Minibinder design against an HTH araC/xylS-type domain-containing protein

The target was an HTH araC/xylS-type domain-containing protein from Alphaproteobacteria.

Target sequence: MVAYNFQAQFAPDVESGRKRQTIRRDGKRRHARPGEAVQLYTGMRTKGCRQLGTGICTTSTYCAIREDGITLGNHPKVNIAEFARADGFRDFDHMKQWFRETHGLPFTGRLIAWEPQSS

Starting binder sequence: QSIYEMERELRRYISENLSPFMQRILNRYVNRAVRRGDYESMRDAYEFFVKIPDPDADFYFDEDLGGDSDSDQ

Nothing was measured in the laboratory; all structures and effects on binding are model predictions.

According to the structural model, mutating the binder's asparagine 17 to aspartate, serine 19 to leucine and isoleucine 52 to tyrosine greatly decreased binding. In the starting design, Asn17 shared a backbone hydrogen bond with target Lys47, Ser19 lay against that lysine, and Ile52 rested on target Arg45. The variant could not be placed reliably, so the cause remained open. The starting design stayed as the parent, the best design so far.

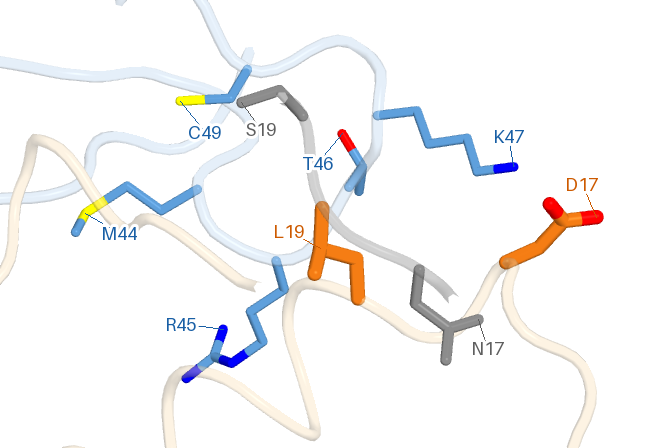
Serine 19 to leucine and asparagine 17 to aspartate near target Arg45 and Lys47, overlaid on the parent's pose, with old side chains gray, new ones orange and the target blue. These views use one predicted model apiece and draw its polar contacts as dashes; the text goes by what most predictions agree on, which may be fewer bonds.

The alanine 57 to glycine mutation compromised predicted affinity and was dropped. Ala57, in a binder loop, had only grazed target Arg45, and the variant had no dependable pose. So slight a contact does not explain the loss, though glycine may have made the loop too flexible.

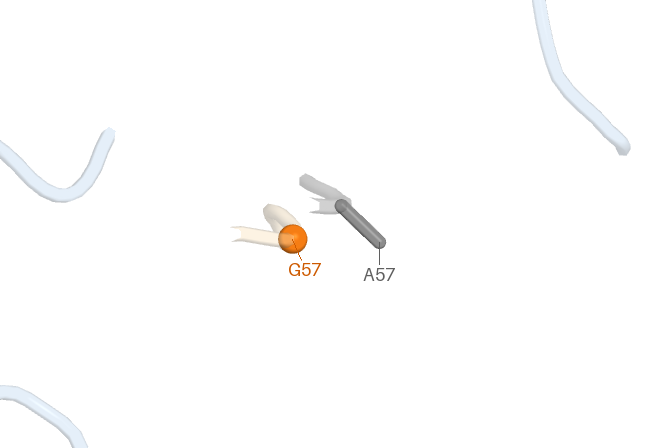
Alanine 57 to glycine, with no target residue near enough to draw.

The next step changed leucine 18 to isoleucine, serine 19 to threonine and tyrosine 60 to phenylalanine, and predicted binding worsened. Leu18 and Ser19 had leaned on target Arg45 and Lys47, while Tyr60, on the binder's strand, had covered target Val2, Arg29 and Arg30 and hydrogen-bonded to Arg30. With the new pose uncertain, no single mutation could be blamed. The parent was kept.

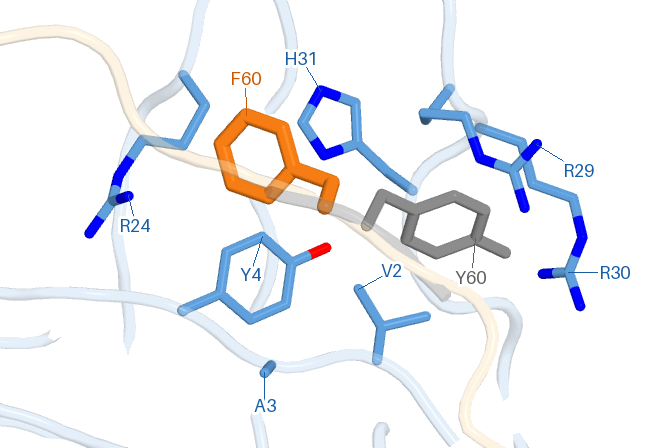
Tyrosine 60 to phenylalanine near target Val2, Arg29 and Arg30.

For this binder, phenylalanine 21 to aspartate was about neutral for predicted binding. The ring, on the binder's second helix, had lain against target Tyr41, whereas aspartate made no lasting contact. That packing apparently contributed little in this parent, which was retained.

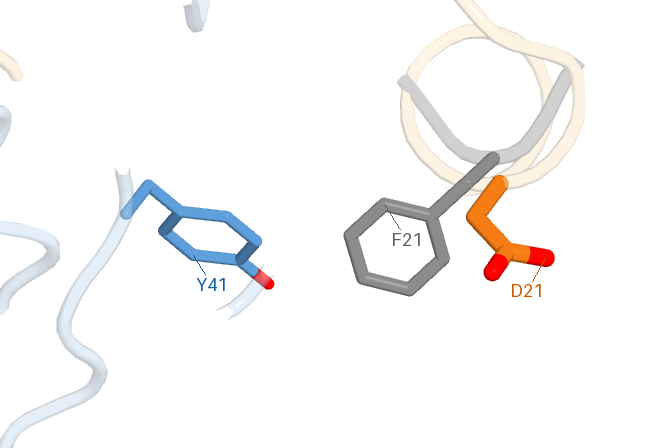
Phenylalanine 21 to aspartate beside target Tyr41.

In the model, leucine 18 to arginine, serine 41 to leucine and phenylalanine 48 to tryptophan together decreased binding. Leu18 had touched target Arg45. On the binder's third helix, Ser41 had hydrogen-bonded to target Arg29 and Phe48 had sat against target Met44 and Arg45. Charge repulsion, a lost hydrogen bond or crowding could each have mattered, but no trustworthy pose emerged to distinguish them. The set was discarded.

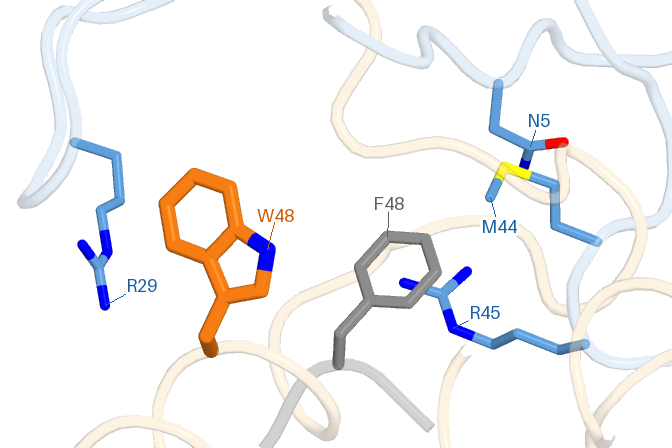
Phenylalanine 48 to tryptophan near target Met44 and Arg45, overlaid on the parent's pose.

The isoleucine 52 to aspartate, aspartate 58 to asparagine and tyrosine 60 to isoleucine mutations boosted predicted affinity. Asp52 gave up the isoleucine's contact with target Arg45. On the binder's strand, Asn58 traded a salt bridge to target Arg24 and packing on Arg24 and His31 for contact with Val2 and a hydrogen bond to the Arg30 backbone, while staying against Tyr4. Ile60 still covered target Val2, Arg29 and Arg30, which suggests that the tyrosine's hydrogen bonds were dispensable. Elsewhere, binder Phe48 reached target Arg29. This step alone could not apportion the credit, and all three mutations entered the new parent.

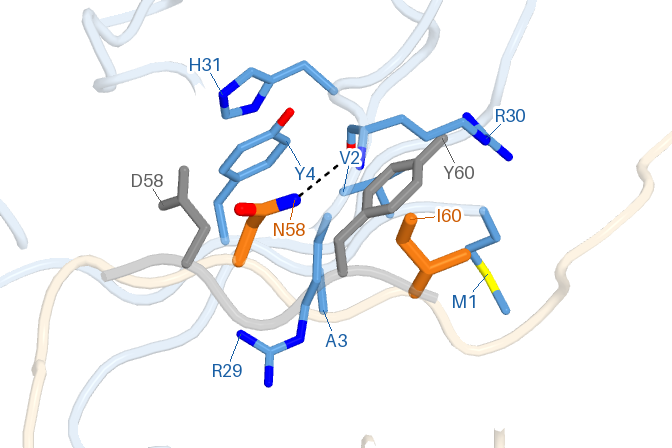
Tyrosine 60 to isoleucine and aspartate 58 to asparagine near target Val2, Tyr4, Arg29 and Arg30.

With phenylalanine 21 to asparagine, methionine 22 to tyrosine and aspartate 44 to tyrosine, predicted binding worsened sharply. Phe21 and Met22 had both pressed on target Tyr41, and Asp44, on the third helix, had formed salt bridges with target Lys28 and Arg29. Disturbing a hydrophobic patch and a charged one at once may have been too much, although the variant had no reliable pose to confirm this. The parent stood.

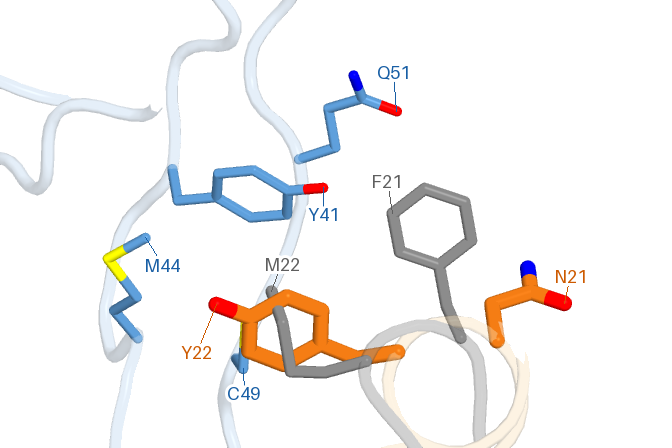
Methionine 22 to tyrosine and phenylalanine 21 to asparagine near target Tyr41, Met44 and Gln51.

Serine 19 to proline helped predicted binding and was carried forward. Proline, in the loop before the binder's second helix, kept the contact with target Lys47 and added Cys49. Binder Leu18 gained target Thr46 and Phe21 gained Cys49, while Met22 left target Met44 and Glu16 lost a backbone hydrogen bond to Lys47. Proline restricts the backbone and offers a nonpolar ring, so it may have settled this segment against the target.

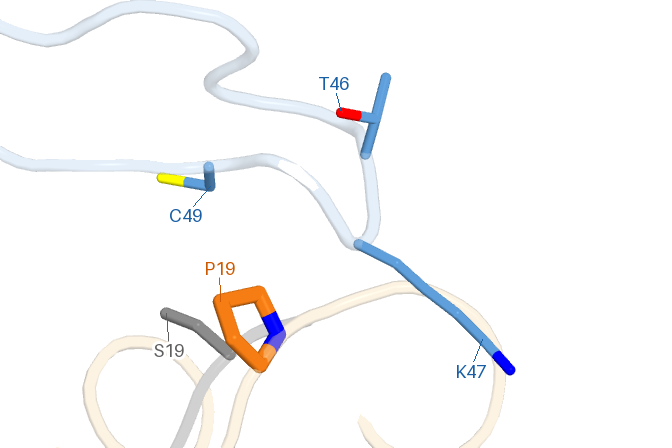
Serine 19 to proline beside target Thr46, Lys47 and Cys49.

According to the model, proline 53 to asparagine, alanine 57 to aspartate and phenylalanine 59 to methionine increased binding. Asn53, like the proline, only brushed target Arg45, and Met59 preserved the backbone hydrogen bonding to Ala3 on the target's strand. Asp57 turned a marginal position into a salt bridge with target Arg45, which also gained a backbone hydrogen bond with binder Asp52. The charge pairing is a plausible explanation, but it was not tested alone. This variant became the parent.

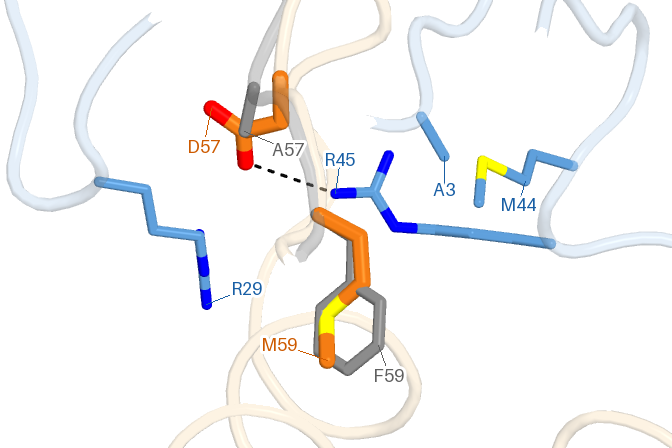
Phenylalanine 59 to methionine and alanine 57 to aspartate near target Ala3 and Arg45.

The asparagine 58 to aspartate mutation, a return to the starting residue, compromised predicted affinity and was rejected. Aspartate recovered the salt bridge with target Arg24 but lost Val2 and the hydrogen bond to the Arg30 backbone. Binder Phe48 and Asp52 also lost their hold on target Arg29. An asparagine side chain can donate a hydrogen bond to a backbone carbonyl and a charged aspartate cannot, which may be why a neutral residue suited this site despite the nearby arginines.

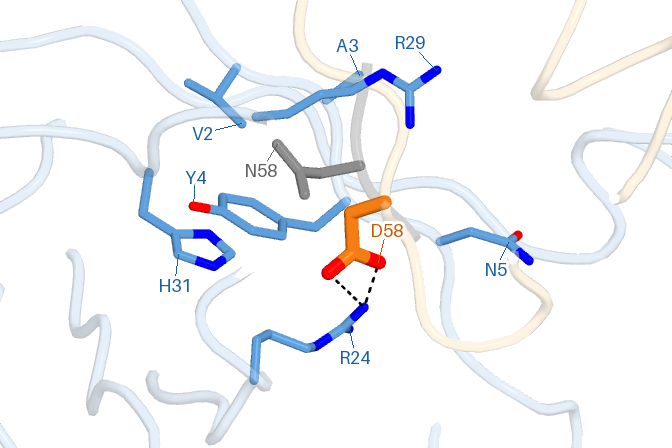
Asparagine 58 to aspartate among target Val2, Tyr4, Arg24 and Arg29.

When aspartate 56 was changed to glutamate, predicted binding improved. The aspartate, in the loop before the binder's strand, had offered only a backbone hydrogen bond to target Arg24. Glutamate kept that bond, formed a salt bridge with Arg24, hydrogen-bonded to target Gln7 and nestled against Arg24, Trp98 and His103. The charge was unchanged, so the gain probably came from the reach of the extra methylene. Glu56 joined the parent.

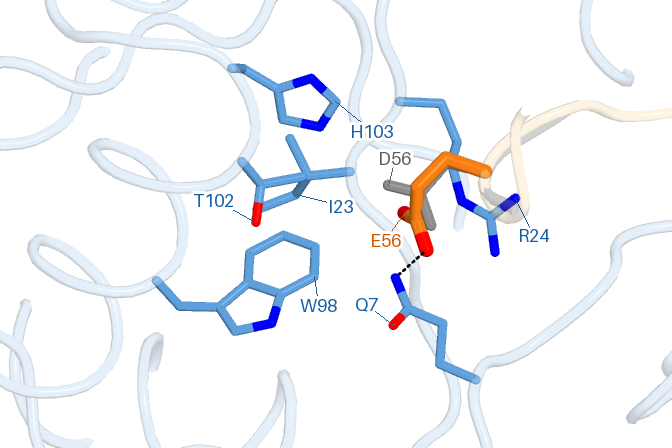
Aspartate 56 to glutamate among target Gln7, Arg24, Trp98 and His103.

For this parent, phenylalanine 21 to threonine severely hindered predicted binding and was set aside. The ring now spanned target Tyr41, Cys49 and Arg50, and threonine held none of them. A new salt bridge between binder Asp57 and target Arg29 did not compensate. Aspartate had been tolerated here when the ring lay only on Tyr41, so the position seems to have gained importance as its contacts widened.

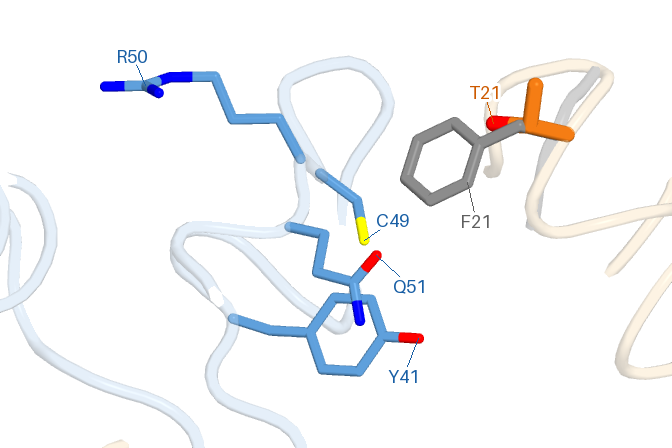
Phenylalanine 21 to threonine near target Tyr41, Cys49 and Arg50.

In the structural model, asparagine 58 to histidine left binding essentially unaffected. Histidine retained target Val2, Tyr4 and the bond to the Arg30 backbone, added a bond to the Arg29 backbone, and spread over Arg29, Arg30 and His31. Binder Asp57 gained contacts too, but Asp44 lost its salt bridge with target Arg29 and Ile60 left Val2. The gains and losses apparently canceled, and Asn58 stayed.

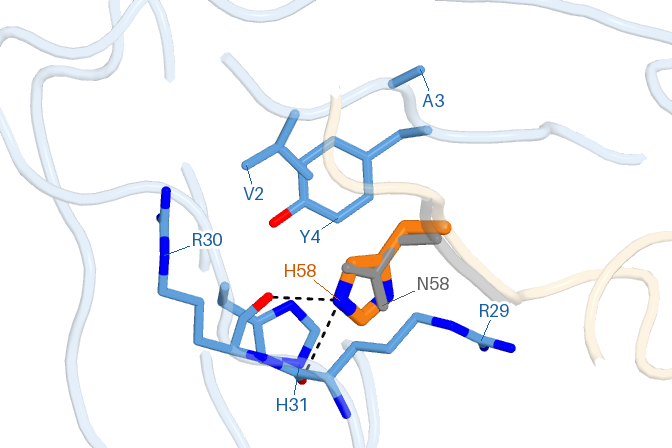
Asparagine 58 to histidine among target Val2, Tyr4, Arg29, Arg30 and His31.

The methionine 22 to phenylalanine mutation spared predicted affinity without improving it. The ring kept target Tyr41 and Cys49 and reached Met44, while binder Phe49 lost its own contact with Met44. One hydrophobic group seems simply to have replaced another there, and the parent kept Met22.

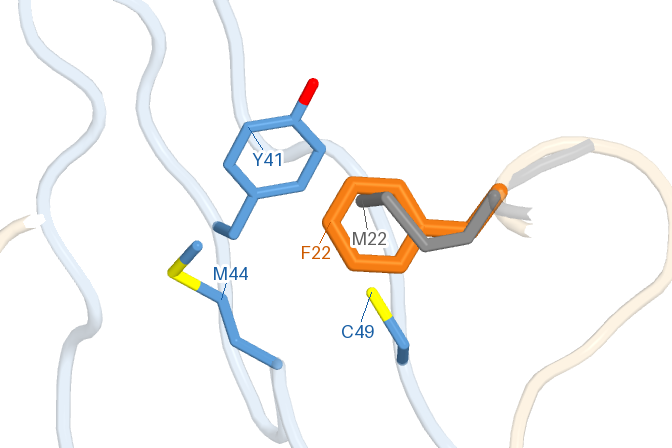
Methionine 22 to phenylalanine beside target Tyr41, Met44 and Cys49.

Another step combined tyrosine 13 to phenylalanine, asparagine 53 to glutamate and asparagine 58 to aspartate, and predicted binding worsened greatly. Phe13, on the binder's first helix, touched target Arg45 but lacked the hydroxyl that had bonded to its backbone. Glu53 found no stable partner, and Asp58 lost target Val2, Tyr4 and Arg30, merely skimming Arg24. Binder Phe21 also came off target Tyr41. Aspartate 58 had already been unfavorable alone, but the share of the other mutations was unresolved. None was kept.

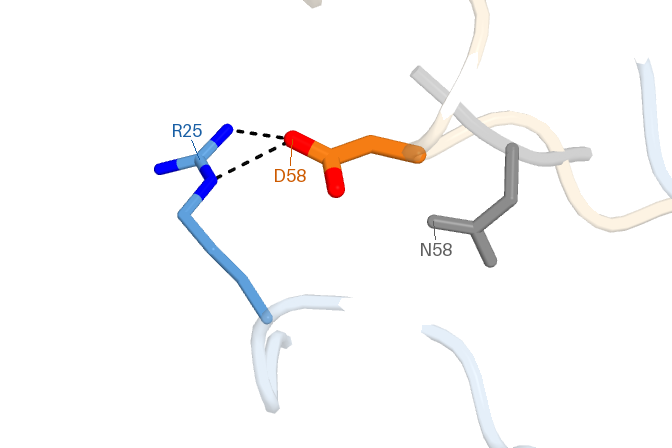
Asparagine 58 to aspartate with target Arg25, the parent laid onto the new pose.

For this binder, leucine 18 to serine, phenylalanine 21 to methionine and asparagine 58 to tyrosine strongly hindered predicted binding. Ser18 lost target Arg45 and hardly reached Thr46, and Met21 held Tyr41 but not Cys49 or Arg50. Tyr58 packed broadly, much as histidine had, but bonded to the backbone of target Arg29 instead of Arg30. Binder Asp44 and Phe48 lost contacts with Arg29. Thinner packing at positions 18 and 21 may have contributed, though no mutation was isolated. The parent was unchanged.

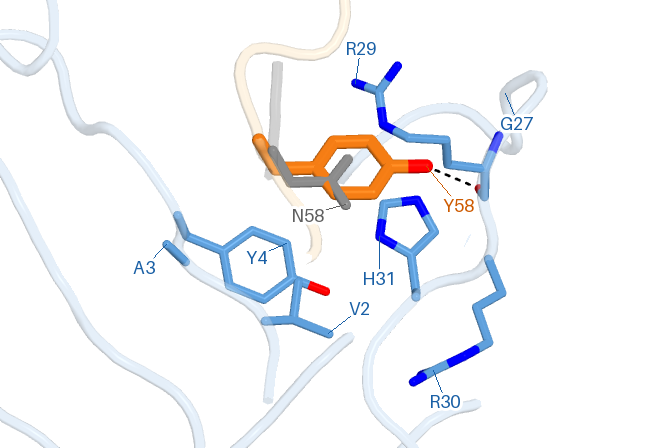
Asparagine 58 to tyrosine among target Val2, Tyr4, Arg29, Arg30 and His31.

According to the model, methionine 22 to glutamine decreased binding, and it was not adopted. Glutamine kept target Cys49 but lost Tyr41, and binder Asp44 lost its salt bridge with target Arg29. Since phenylalanine was tolerated and glutamine is close to methionine in size, polarity was the likely problem.

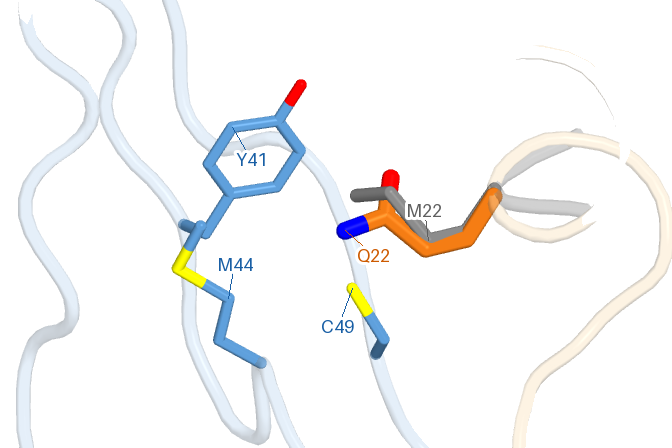
Methionine 22 to glutamine near target Tyr41, Met44 and Cys49.

The isoleucine 25 to tyrosine mutation left predicted affinity about level. Ile25, on the second helix, had been at the fringe of target Tyr41, and tyrosine reached out to hydrogen-bond with Gln39. Binder Met22 regained target Met44, while Phe61 lost packing on target Met1. A peripheral hydrogen bond competes with water and may have added little. The parent remained.

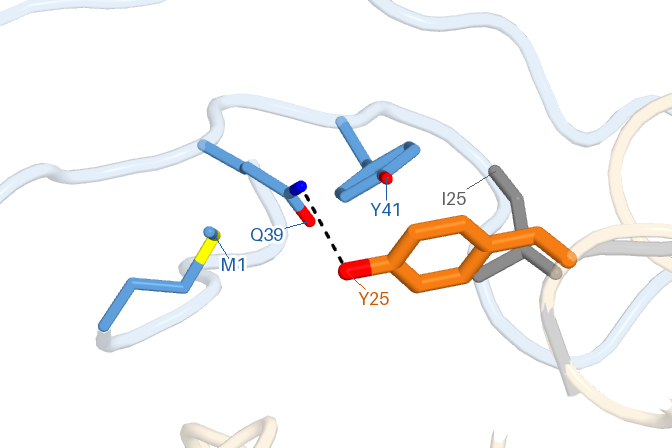
Isoleucine 25 to tyrosine near target Gln39 and Tyr41.

With phenylalanine 21 to glutamate, phenylalanine 48 to tyrosine and glycine 66 to glutamate, predicted binding fell steeply. Tyr48 reproduced the phenylalanine's contacts with target Arg29, Met44 and Arg45, and position 66 had no steady contact before or after. Glu21 abandoned target Tyr41, Cys49 and Arg50, and binder Asp44 lost its salt bridge with target Arg29. The threonine result makes position 21 the leading suspect, without clearing the others. The variant was rejected.

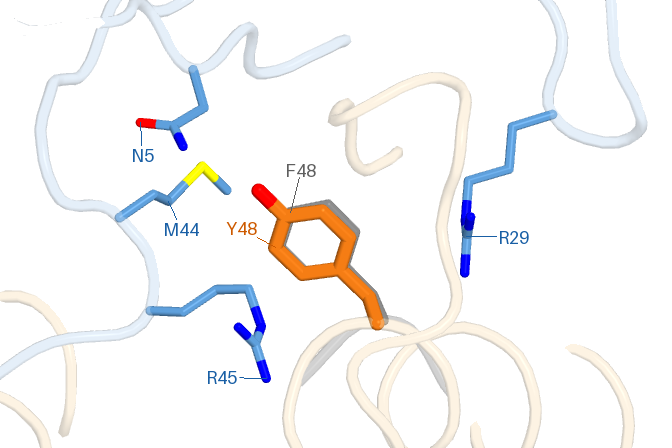
Phenylalanine 48 to tyrosine near target Arg29, Met44 and Arg45.

The best design overall was the parent established by aspartate 56 to glutamate. It differed from the start by Pro19, Asp52, Asn53, Glu56, Asp57, Asn58, Met59 and Ile60. Its predicted binding was far better, and its interface was modelled with confidence.

Final binder sequence: QSIYEMERELRRYISENLPPFMQRILNRYVNRAVRRGDYESMRDAYEFFVKDNDPEDNMIFDEDLGGDSDSDQ

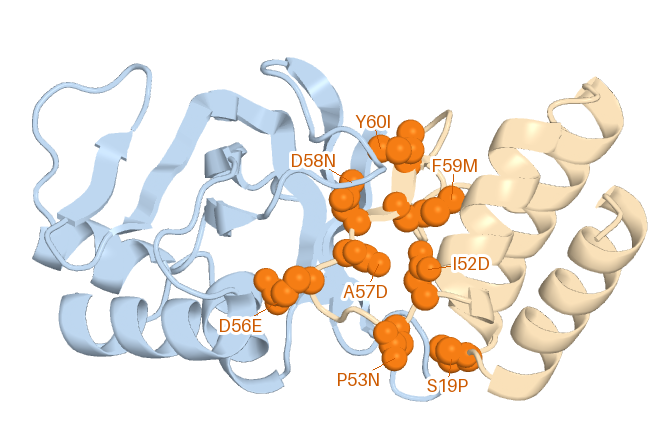
The final complex, with the target pale blue, the binder pale orange and side chains that differ from the start as orange spheres.

Overall, the predictions favored nonpolar packing on the target surface from Tyr41 to Arg50. That meant binder proline at 19, phenylalanine at 21 and a large hydrophobic residue at 22, supported by Leu18, Phe48 and Phe49, with Tyr13 and Asn17 hydrogen-bonding to the target backbone. They also favored acidic residues facing the target's basic ones: binder Asp44, Glu47 and Asp52 toward Lys28 and Arg29, Asp54 toward Arg25, Asp57 toward Arg45, and the longer glutamate at 56 toward Arg24. The evidence was most direct for positions 19, 21, 22, 56 and 58, where single mutations changed the outcome.

Along the target's first strand, the models favored backbone pairing through binder Met59 and Phe61, nonpolar packing from Ile60, and a neutral hydrogen-bond donor, asparagine or histidine, at 58. They disfavored aspartate at 58, glycine at 57, glutamine at 22, and small or polar residues at 21 once that ring was fully engaged. Extra contacts brought no predicted gain when existing ones were lost along the way.